# Side-chain replacements in a nanobody directed at Vairimorpha tRNA-intron lyase

The binder covers a helical surface near the N-terminus of Vairimorpha tRNA-intron lyase, together with neighbouring loops and a short stretch of strand. This surface mixes exposed aromatic and aliphatic side chains with polar groups.

Target sequence: MSFPSLEFKKSVLIEHFKFLGFYVNDGIKYGIDFLLYTDDPSNVHSKYGVLIENNHSFFDLMSVQRVCNSVKKELIVVVFKNSTQFELFSVERFIV

Starting nanobody: QVQLVESGGGLVQAGGSLRLSCAASGFPFSKRTMYWYRQAPGKEREWVAAINGDINLTEYADSVKGRFTISRDNAKNTVYLQMNSLKPEDTAVYYCYVLLRRGYWGQGTQVTVSA

Predicted starting complex, target first:
Amino acid sequence: MSFPSLEFKKSVLIEHFKFLGFYVNDGIKYGIDFLLYTDDPSNVHSKYGVLIENNHSFFDLMSVQRVCNSVKKELIVVVFKNSTQFELFSVERFIV
Amino acid sequence: QVQLVESGGGLVQAGGSLRLSCAASGFPFSKRTMYWYRQAPGKEREWVAAINGDINLTEYADSVKGRFTISRDNAKNTVYLQMNSLKPEDTAVYYCYVLLRRGYWGQGTQVTVSA
């Protein structure tokens, strides 16, 4: 089974989110792949953080979610099933 | 309205070549990844190749690497699949595909490879 490179996955997602009307910046300072903004980033904070799933443990995902939640961003996890099909999952905050 | 129209299919002998075309309209073609899929009788559709919008990154299924080449002409809103060294197992209906808010498929073009 052929699976697309990370570079290809990122390009596909950037195209997709821009088509949907989002502004897209890197999310490296939060340990995620992208930040999505509903308006020009100079005018608003990002609303979503996006993480491309790649063999993350449950605890890895919880850590990322905790960071996103602390800065009031919704975490979206993207799972590619193959080169063309991906699913988006909204990750809700855990109450501990 | 989104339209995808495939052409260029036909009957060809093993070892031969065909070039498929997919004419696209109704969306910002140059900014979207375009895909080729195929479906052999009795099988599920399978991905064949992809080319992204602006940076021309390409990906191929292992079964076609080195034999098939995907390309695009953004001025003509057309994506191509050059198929070389064709084998009987390449016999299928070939579909163009794009994901926008939902997925869109062309009608398909038949490729038949005889021994």

Residues are numbered sequentially along each chain, not by an antibody scheme. All structures and outcomes below are computed predictions that no experiment has verified. Each design is built on, and compared with, the current lead, initially the starting nanobody.

## Design 1: p.Lys31Arg

Binder Lys31, in CDR1, only grazes target Glu15. The variant's affinity is estimated to be close to that of the current lead, which is retained. Arginine makes equally marginal contact. Binder Asp54 gains a backbone hydrogen bond to Glu15 but brings a like charge close to it, effects that may cancel.

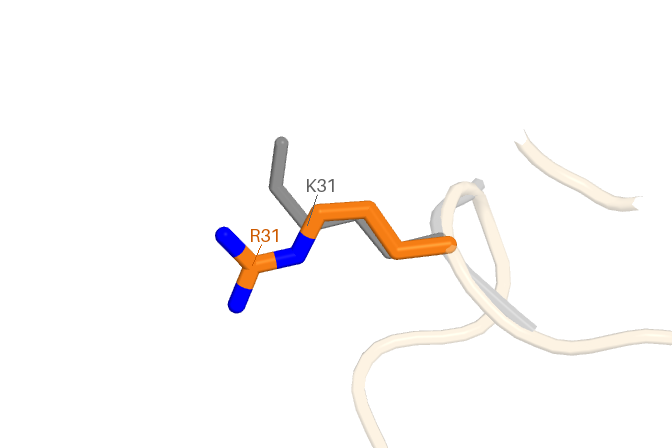
The p.Lys31Arg site, with the old side chain gray and the new one orange; target residues, blue in these close-ups, are too distant to appear here. In every panel, a dashed line is a polar contact in that particular model; the description keeps to bonds found in a majority of the models.

## Design 2: p.Leu100Phe

Binder Leu100, in CDR3, rests against target Phe19. Predicted recognition of the target is far poorer than in the current lead, and the replacement is dropped. The variant has no reliable docked position. Phenylalanine is also hydrophobic, so its larger, rigid ring is the likely problem.

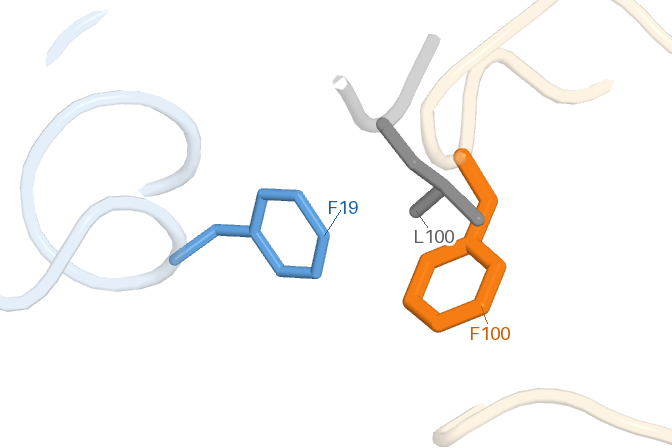
p.Leu100Phe beside target Phe19.

## Design 3: p.Gly53Ile, p.Glu59His and p.Arg101Val

In CDR2, the Gly53 backbone hydrogen-bonds to target Glu15, while Glu59 lies against target Pro4 and Phe8 and hydrogen-bonds to Ser5, including its backbone. CDR3 Arg101 contacts target Leu20. According to the structural model, the combination sharply decreases binding, so the lead stands. No dependable complex emerges. Crowding at position 53 or lost bonds to Ser5 could contribute, but the effects cannot be separated.

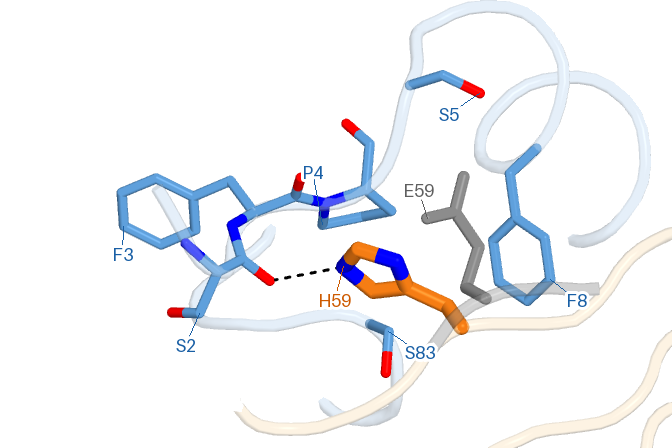
p.Glu59His with target residues including Pro4, Ser5 and Phe8.

## Design 4: p.Arg32Trp, p.Thr33Asp and p.Leu99Ala

CDR1 Arg32 lies along target Glu15 and Phe19, hydrogen-bonding to the Glu15 backbone and to His16. Its neighbour Thr33 contacts target Phe8 and Val12 and bonds to Glu15 through side chain and backbone. CDR3 Leu99 meets target His16 and Phe86. With these replacements, the complex is predicted to form far less readily, and none is kept. The binding arrangement is uncertain. Aspartate may repel Glu15, tryptophan adds bulk and alanine removes packing surface, any of which could matter.

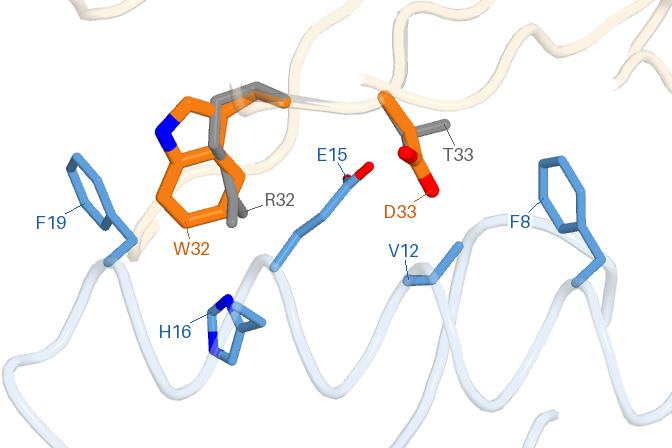
p.Thr33Asp and p.Arg32Trp, laid onto the earlier design's pose, with target Phe8, Val12, Glu15, His16 and Phe19.

## Design 5: p.Tyr35Leu

Binder Tyr35, in CDR1, sits against target Thr84. Leucine here is predicted to render the binder less potent at binding than the current lead, so tyrosine stays. The variant cannot be placed with confidence. The shorter leucine probably fails to reproduce the broad surface that the ring offers Thr84.

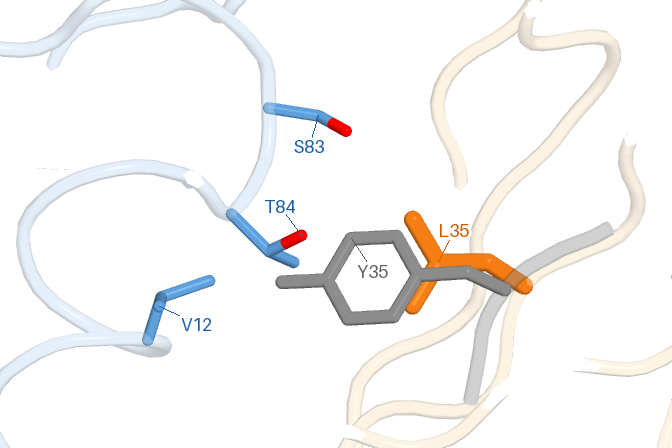
p.Tyr35Leu near target Val12, Ser83 and Thr84.

## Design 6: p.Arg32Leu

This replacement alone removes the arginine that spans target Glu15, His16 and Phe19. The variant's affinity is estimated to be lower than that of the current lead, and it is set aside. Its position on the target is unresolved. A shorter, branched side chain may fit this site less well than a long, flexible one.

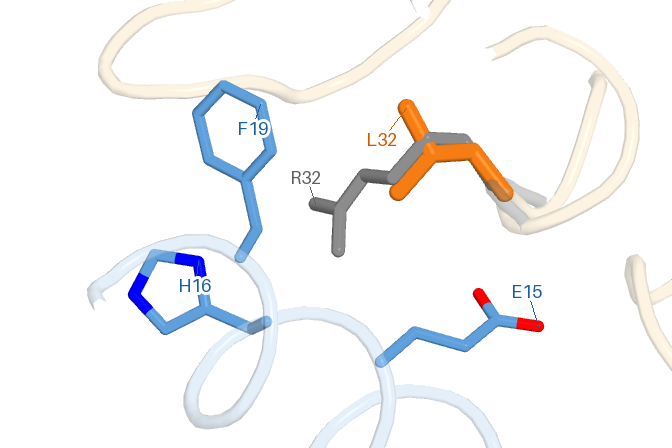
p.Arg32Leu with target Glu15, His16 and Phe19.

## Design 7: p.Ile51Leu

CDR2 Ile51 makes only slight contact with target Phe8. Modelled recognition is poorer than in the current lead, which remains in place. No trustworthy pose results, and so marginal a contact does not explain the loss. Isoleucine may instead support the shape of CDR2.

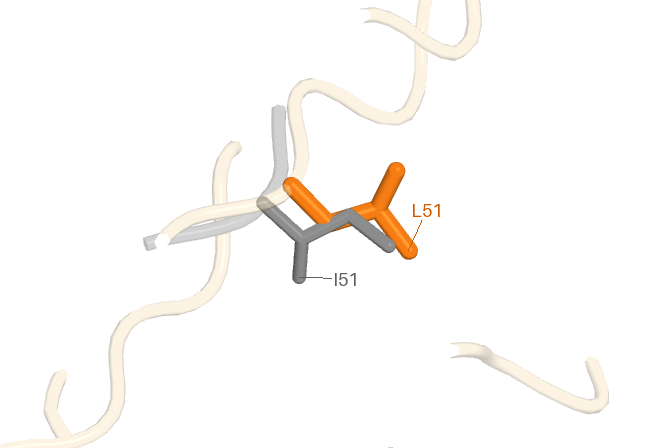
p.Ile51Leu, with no target residue close enough to draw.

## Design 8: p.Glu59Phe

Binder Glu59 combines packing against target Pro4 and Phe8 with hydrogen bonds to Ser5. According to the structural model, phenylalanine greatly decreases binding, and glutamate is retained. The variant finds no convincing placement. A phenyl ring cannot replace the carboxylate's hydrogen bonds, which suggests that this loop needs a polar partner of suitable shape.

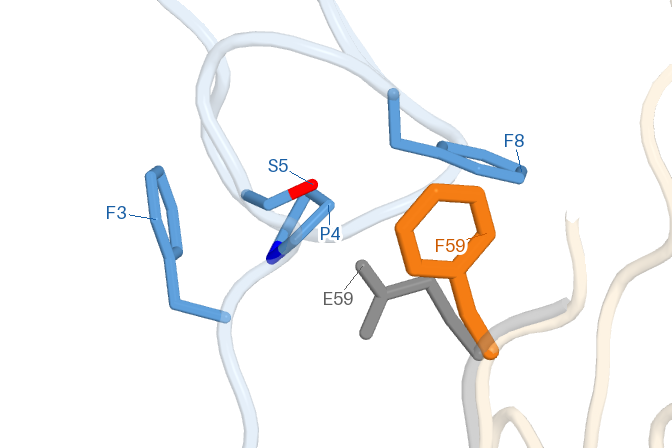
p.Glu59Phe, laid onto the earlier design's pose, with target Phe3, Pro4, Ser5 and Phe8.

## Design 9: p.Thr33Ser, p.Leu100Arg and p.Arg101Pro

Binder Thr33 engages target Phe8, Val12 and Glu15, while Leu100 and Arg101 cover target Phe19 and Leu20, respectively. Upon replacement, the complex is expected to form much less readily, and the lead is unchanged. The docking is indeterminate. Serine lacks threonine's methyl group, arginine puts charge at a hydrophobic contact and proline constrains CDR3, but no single cause is isolated.

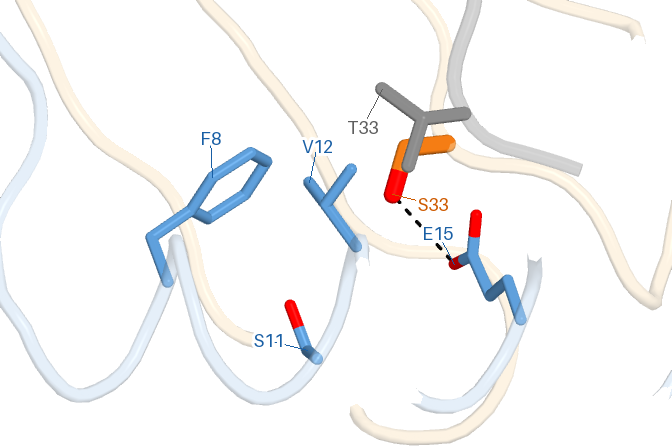
p.Thr33Ser with target Phe8, Ser11, Val12 and Glu15.

## Design 10: p.Arg32Lys

Binder Arg32 hydrogen-bonds to target Glu15 and His16 and leans on Phe19. Lysine is predicted to leave the binder about as potent at binding as the current lead, and it is not adopted. It only brushes those residues, so arginine's hydrogen bonds appear dispensable. The contrast with leucine suggests that length and flexibility matter more.

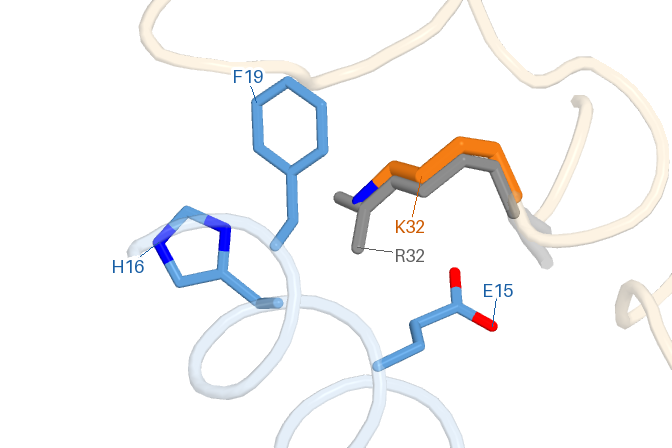
p.Arg32Lys with target Glu15, His16 and Phe19.

## Design 11: p.Lys31Gly, p.Asn52Thr and p.Arg101Leu

Binder Lys31 skims target Glu15, CDR2 Asn52 contacts and hydrogen-bonds to target Ser11, and Arg101 meets target Leu20. The variant's affinity is estimated to be close to that of the current lead, which is kept. Gly31 remains peripheral, Thr52 loses the hydrogen bond but packs against Phe8 and Ser11, and Leu101 shifts to Phe19. Binder Asp54 gains a backbone bond to Glu15. The new contacts may offset those lost.

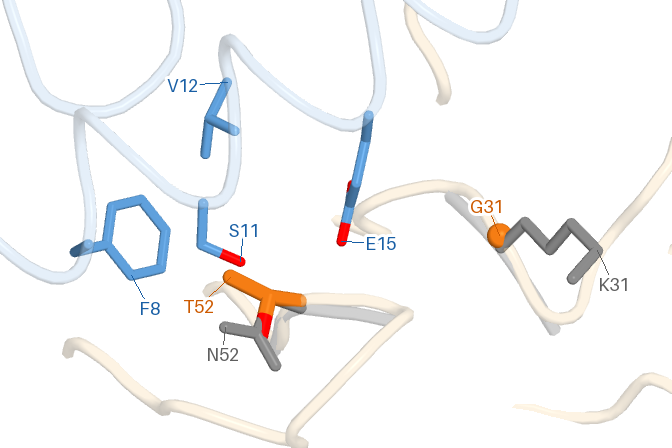
p.Asn52Thr and p.Lys31Gly with target Phe8, Ser11, Val12 and Glu15.

## Design 12: p.Leu99Ile, p.Leu100Gly and p.Arg101Tyr

These consecutive CDR3 residues cover target His16 and Phe86, Phe19, and Leu20, respectively. Predicted recognition is much poorer than in the current lead, and the set is discarded. No well-defined complex is obtained. Glycine removes the side chain facing Phe19 and may loosen the loop, although the other replacements could also contribute.

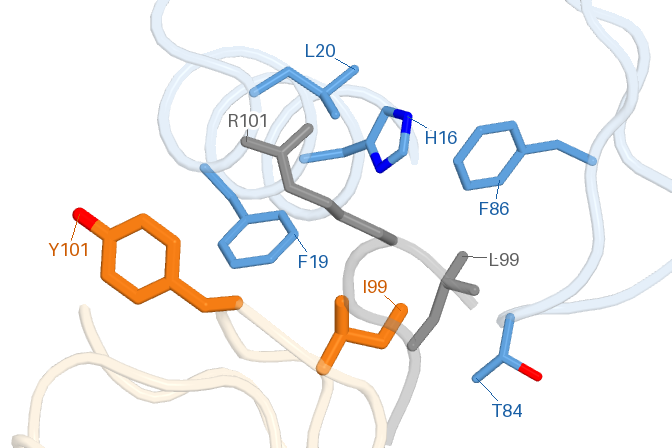
p.Leu99Ile and p.Arg101Tyr with target His16, Phe19, Leu20, Thr84 and Phe86.

## Design 13: p.Arg32Met, p.Leu99Arg and p.Arg102Asp

Binder Arg32 engages target Glu15, His16 and Phe19, Leu99 lies against target His16 and Phe86, and CDR3 Arg102 has no lasting target contact. According to the structural model, the combination greatly increases binding, and this design becomes the current lead.

Met32, long and unbranched, keeps only the Phe19 contact. Arg99 preserves leucine's packing and adds a hydrogen bond to the Phe86 backbone, while Asp102 stays off the interface. Elsewhere in the binder, Leu100 gains a backbone hydrogen bond to His16, and framework Tyr37 loses its packing against target Thr84. The new bonds plausibly anchor CDR3, but this design alone cannot apportion the gain.

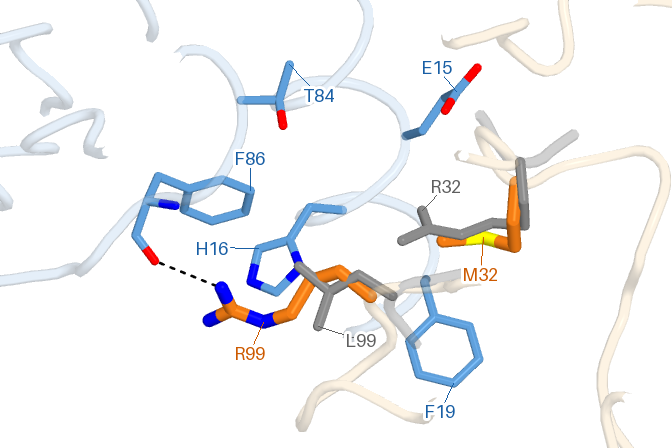
p.Arg32Met and p.Leu99Arg with target Glu15, His16, Phe19, Thr84 and Phe86.

## Design 14: p.Arg101Tyr

Binder Arg101 still rests on target Leu20. With tyrosine, the complex is predicted to form about as readily, so the current lead keeps arginine. The ring covers the same leucine, suggesting that this contact needs nonpolar surface more than charge. Tyrosine is therefore unlikely to explain the loss in design 12 by itself.

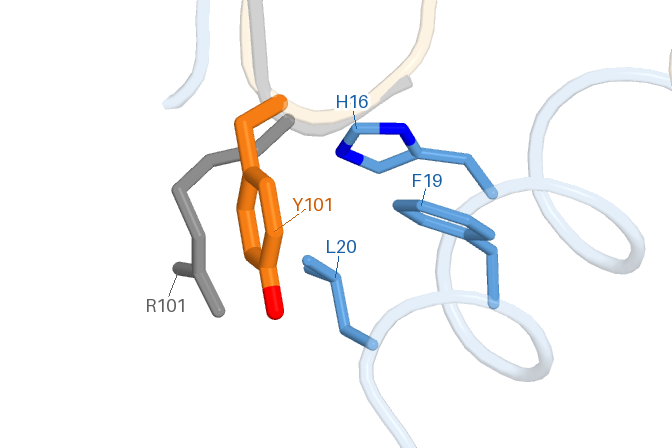
p.Arg101Tyr with target His16, Phe19 and Leu20.

## Design 15: p.Tyr35Leu, p.Leu57Asp and p.Leu100Ile

Binder Tyr35 contacts target Thr84, and CDR2 Leu57 contacts target Glu7 and Phe8. Leu100 packs against target Phe19 and bonds to His16 through its backbone. These replacements are expected to render the binder far less potent at binding, and they are not carried forward. The variant has no credible orientation on the target. Leu35 is already unfavorable in design 5, and Asp57 may additionally repel Glu7; the effect of Ile100 is unknown.

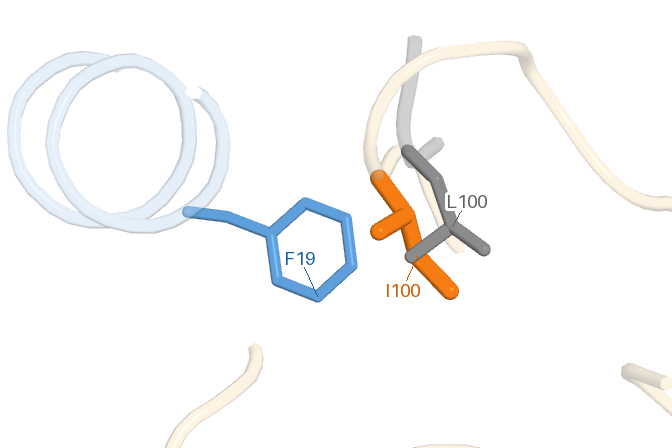
p.Leu100Ile beside target Phe19.

## Design 16: p.Arg99Tyr

Binder Arg99 lies against target His16 and Phe86 and hydrogen-bonds to the Phe86 backbone. The variant's affinity is estimated to be lower than that of the current lead, so arginine stays. Tyrosine keeps the packing, and binder Tyr37 regains its packing against Thr84, but the bond to Phe86 and the Leu100 backbone bond to His16 both disappear. This supports a role for arginine's hydrogen bonding beyond simply filling the site.

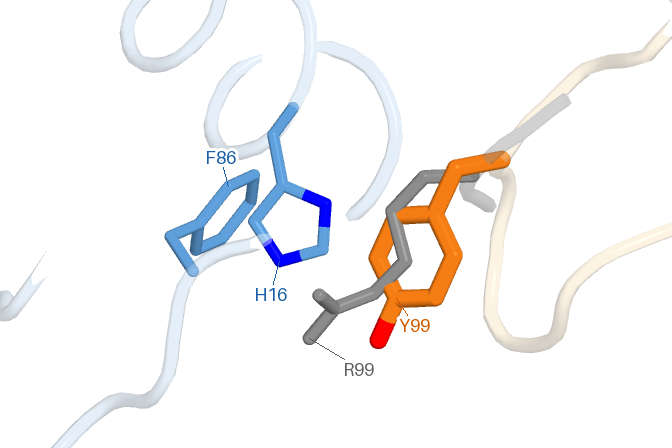
p.Arg99Tyr with target His16 and Phe86.

## Design 17: p.Ile55Gly

CDR2 Ile55 makes no persistent contact with the target. Modelled recognition is improved over the current lead, and this design takes its place. Gly55 does not engage the target either, so contacts do not explain the gain. Glycine may let the CDR2 turn adopt a less strained shape.

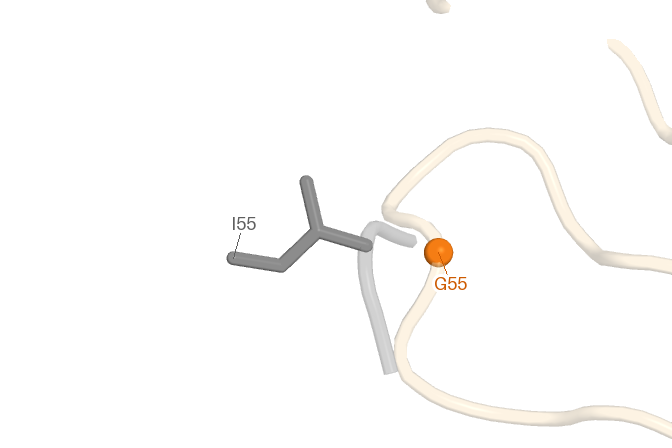
p.Ile55Gly, with no target residue close enough to draw.

## Design 18: p.Thr33His

Binder Thr33 fits against target Phe8 and Val12 while hydrogen-bonding to Glu15. According to the structural model, histidine strongly decreases binding, and threonine is retained. His33 keeps these partners and adds a hydrogen bond to target Ser11, and the backbone of binder Arg45 bonds to target Asn82. However, CDR2 loses the Asn52 bond to Ser11, the Gly53 bond to Glu15 and the Leu57 contact with Glu7. The larger ring probably displaces that loop.

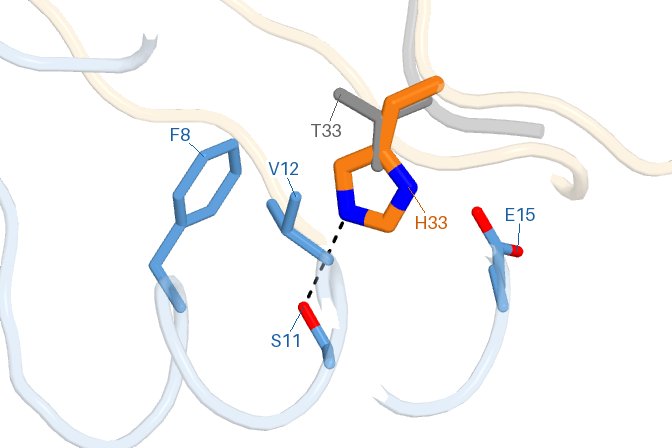
p.Thr33His with target Phe8, Ser11, Val12 and Glu15.

## The final design

Design 17 is the best overall, carrying p.Arg32Met, p.Ile55Gly, p.Leu99Arg and p.Arg102Asp. It is predicted to bind far better than the starting nanobody, although confidence in its modelled interface is only moderate.

Final nanobody: QVQLVESGGGLVQAGGSLRLSCAASGFPFSKMTMYWYRQAPGKEREWVAAINGDGNLTEYADSVKGRFTISRDNAKNTVYLQMNSLKPEDTAVYYCYVRLRDGYWGQGTQVTVSA

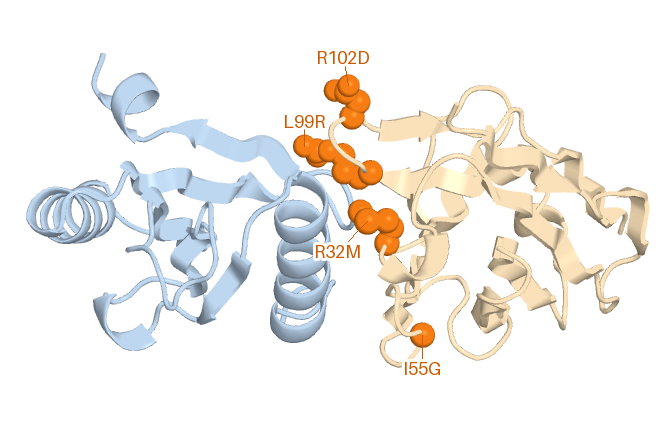
The final complex, with the target pale blue, the binder pale orange and side chains that differ from the start as orange spheres.

## What the target asks of a binder

Along the target helix, the predictions favor a compact threonine at binder position 33, packing against Phe8 and Val12 and bonding to Glu15. Target Phe19 is covered by binder Pro28, Leu100 and a long, flexible residue at 32, where positive charge appears unnecessary. Binder Leu57 adds nonpolar contact with Phe8.

Around the helix, the predictions favor arginine at binder position 99 for the target Phe86 backbone, glutamate at 59 for target Ser5, and tyrosine at 35 for target Thr84, alongside framework Tyr37 and Trp47. Away from direct contact, they prefer glycine at 55 and isoleucine at 51, while positions 31 and 101 appear tolerant.

The predictions disfavor the rings tried at binder positions 33, 59, 99 and 100, and leucine at 32, 35 or 51. Acidic residues facing target Glu7 or Glu15 also merit caution, although they are introduced only in combinations. An added contact is not expected to help if it costs neighbouring loops their own.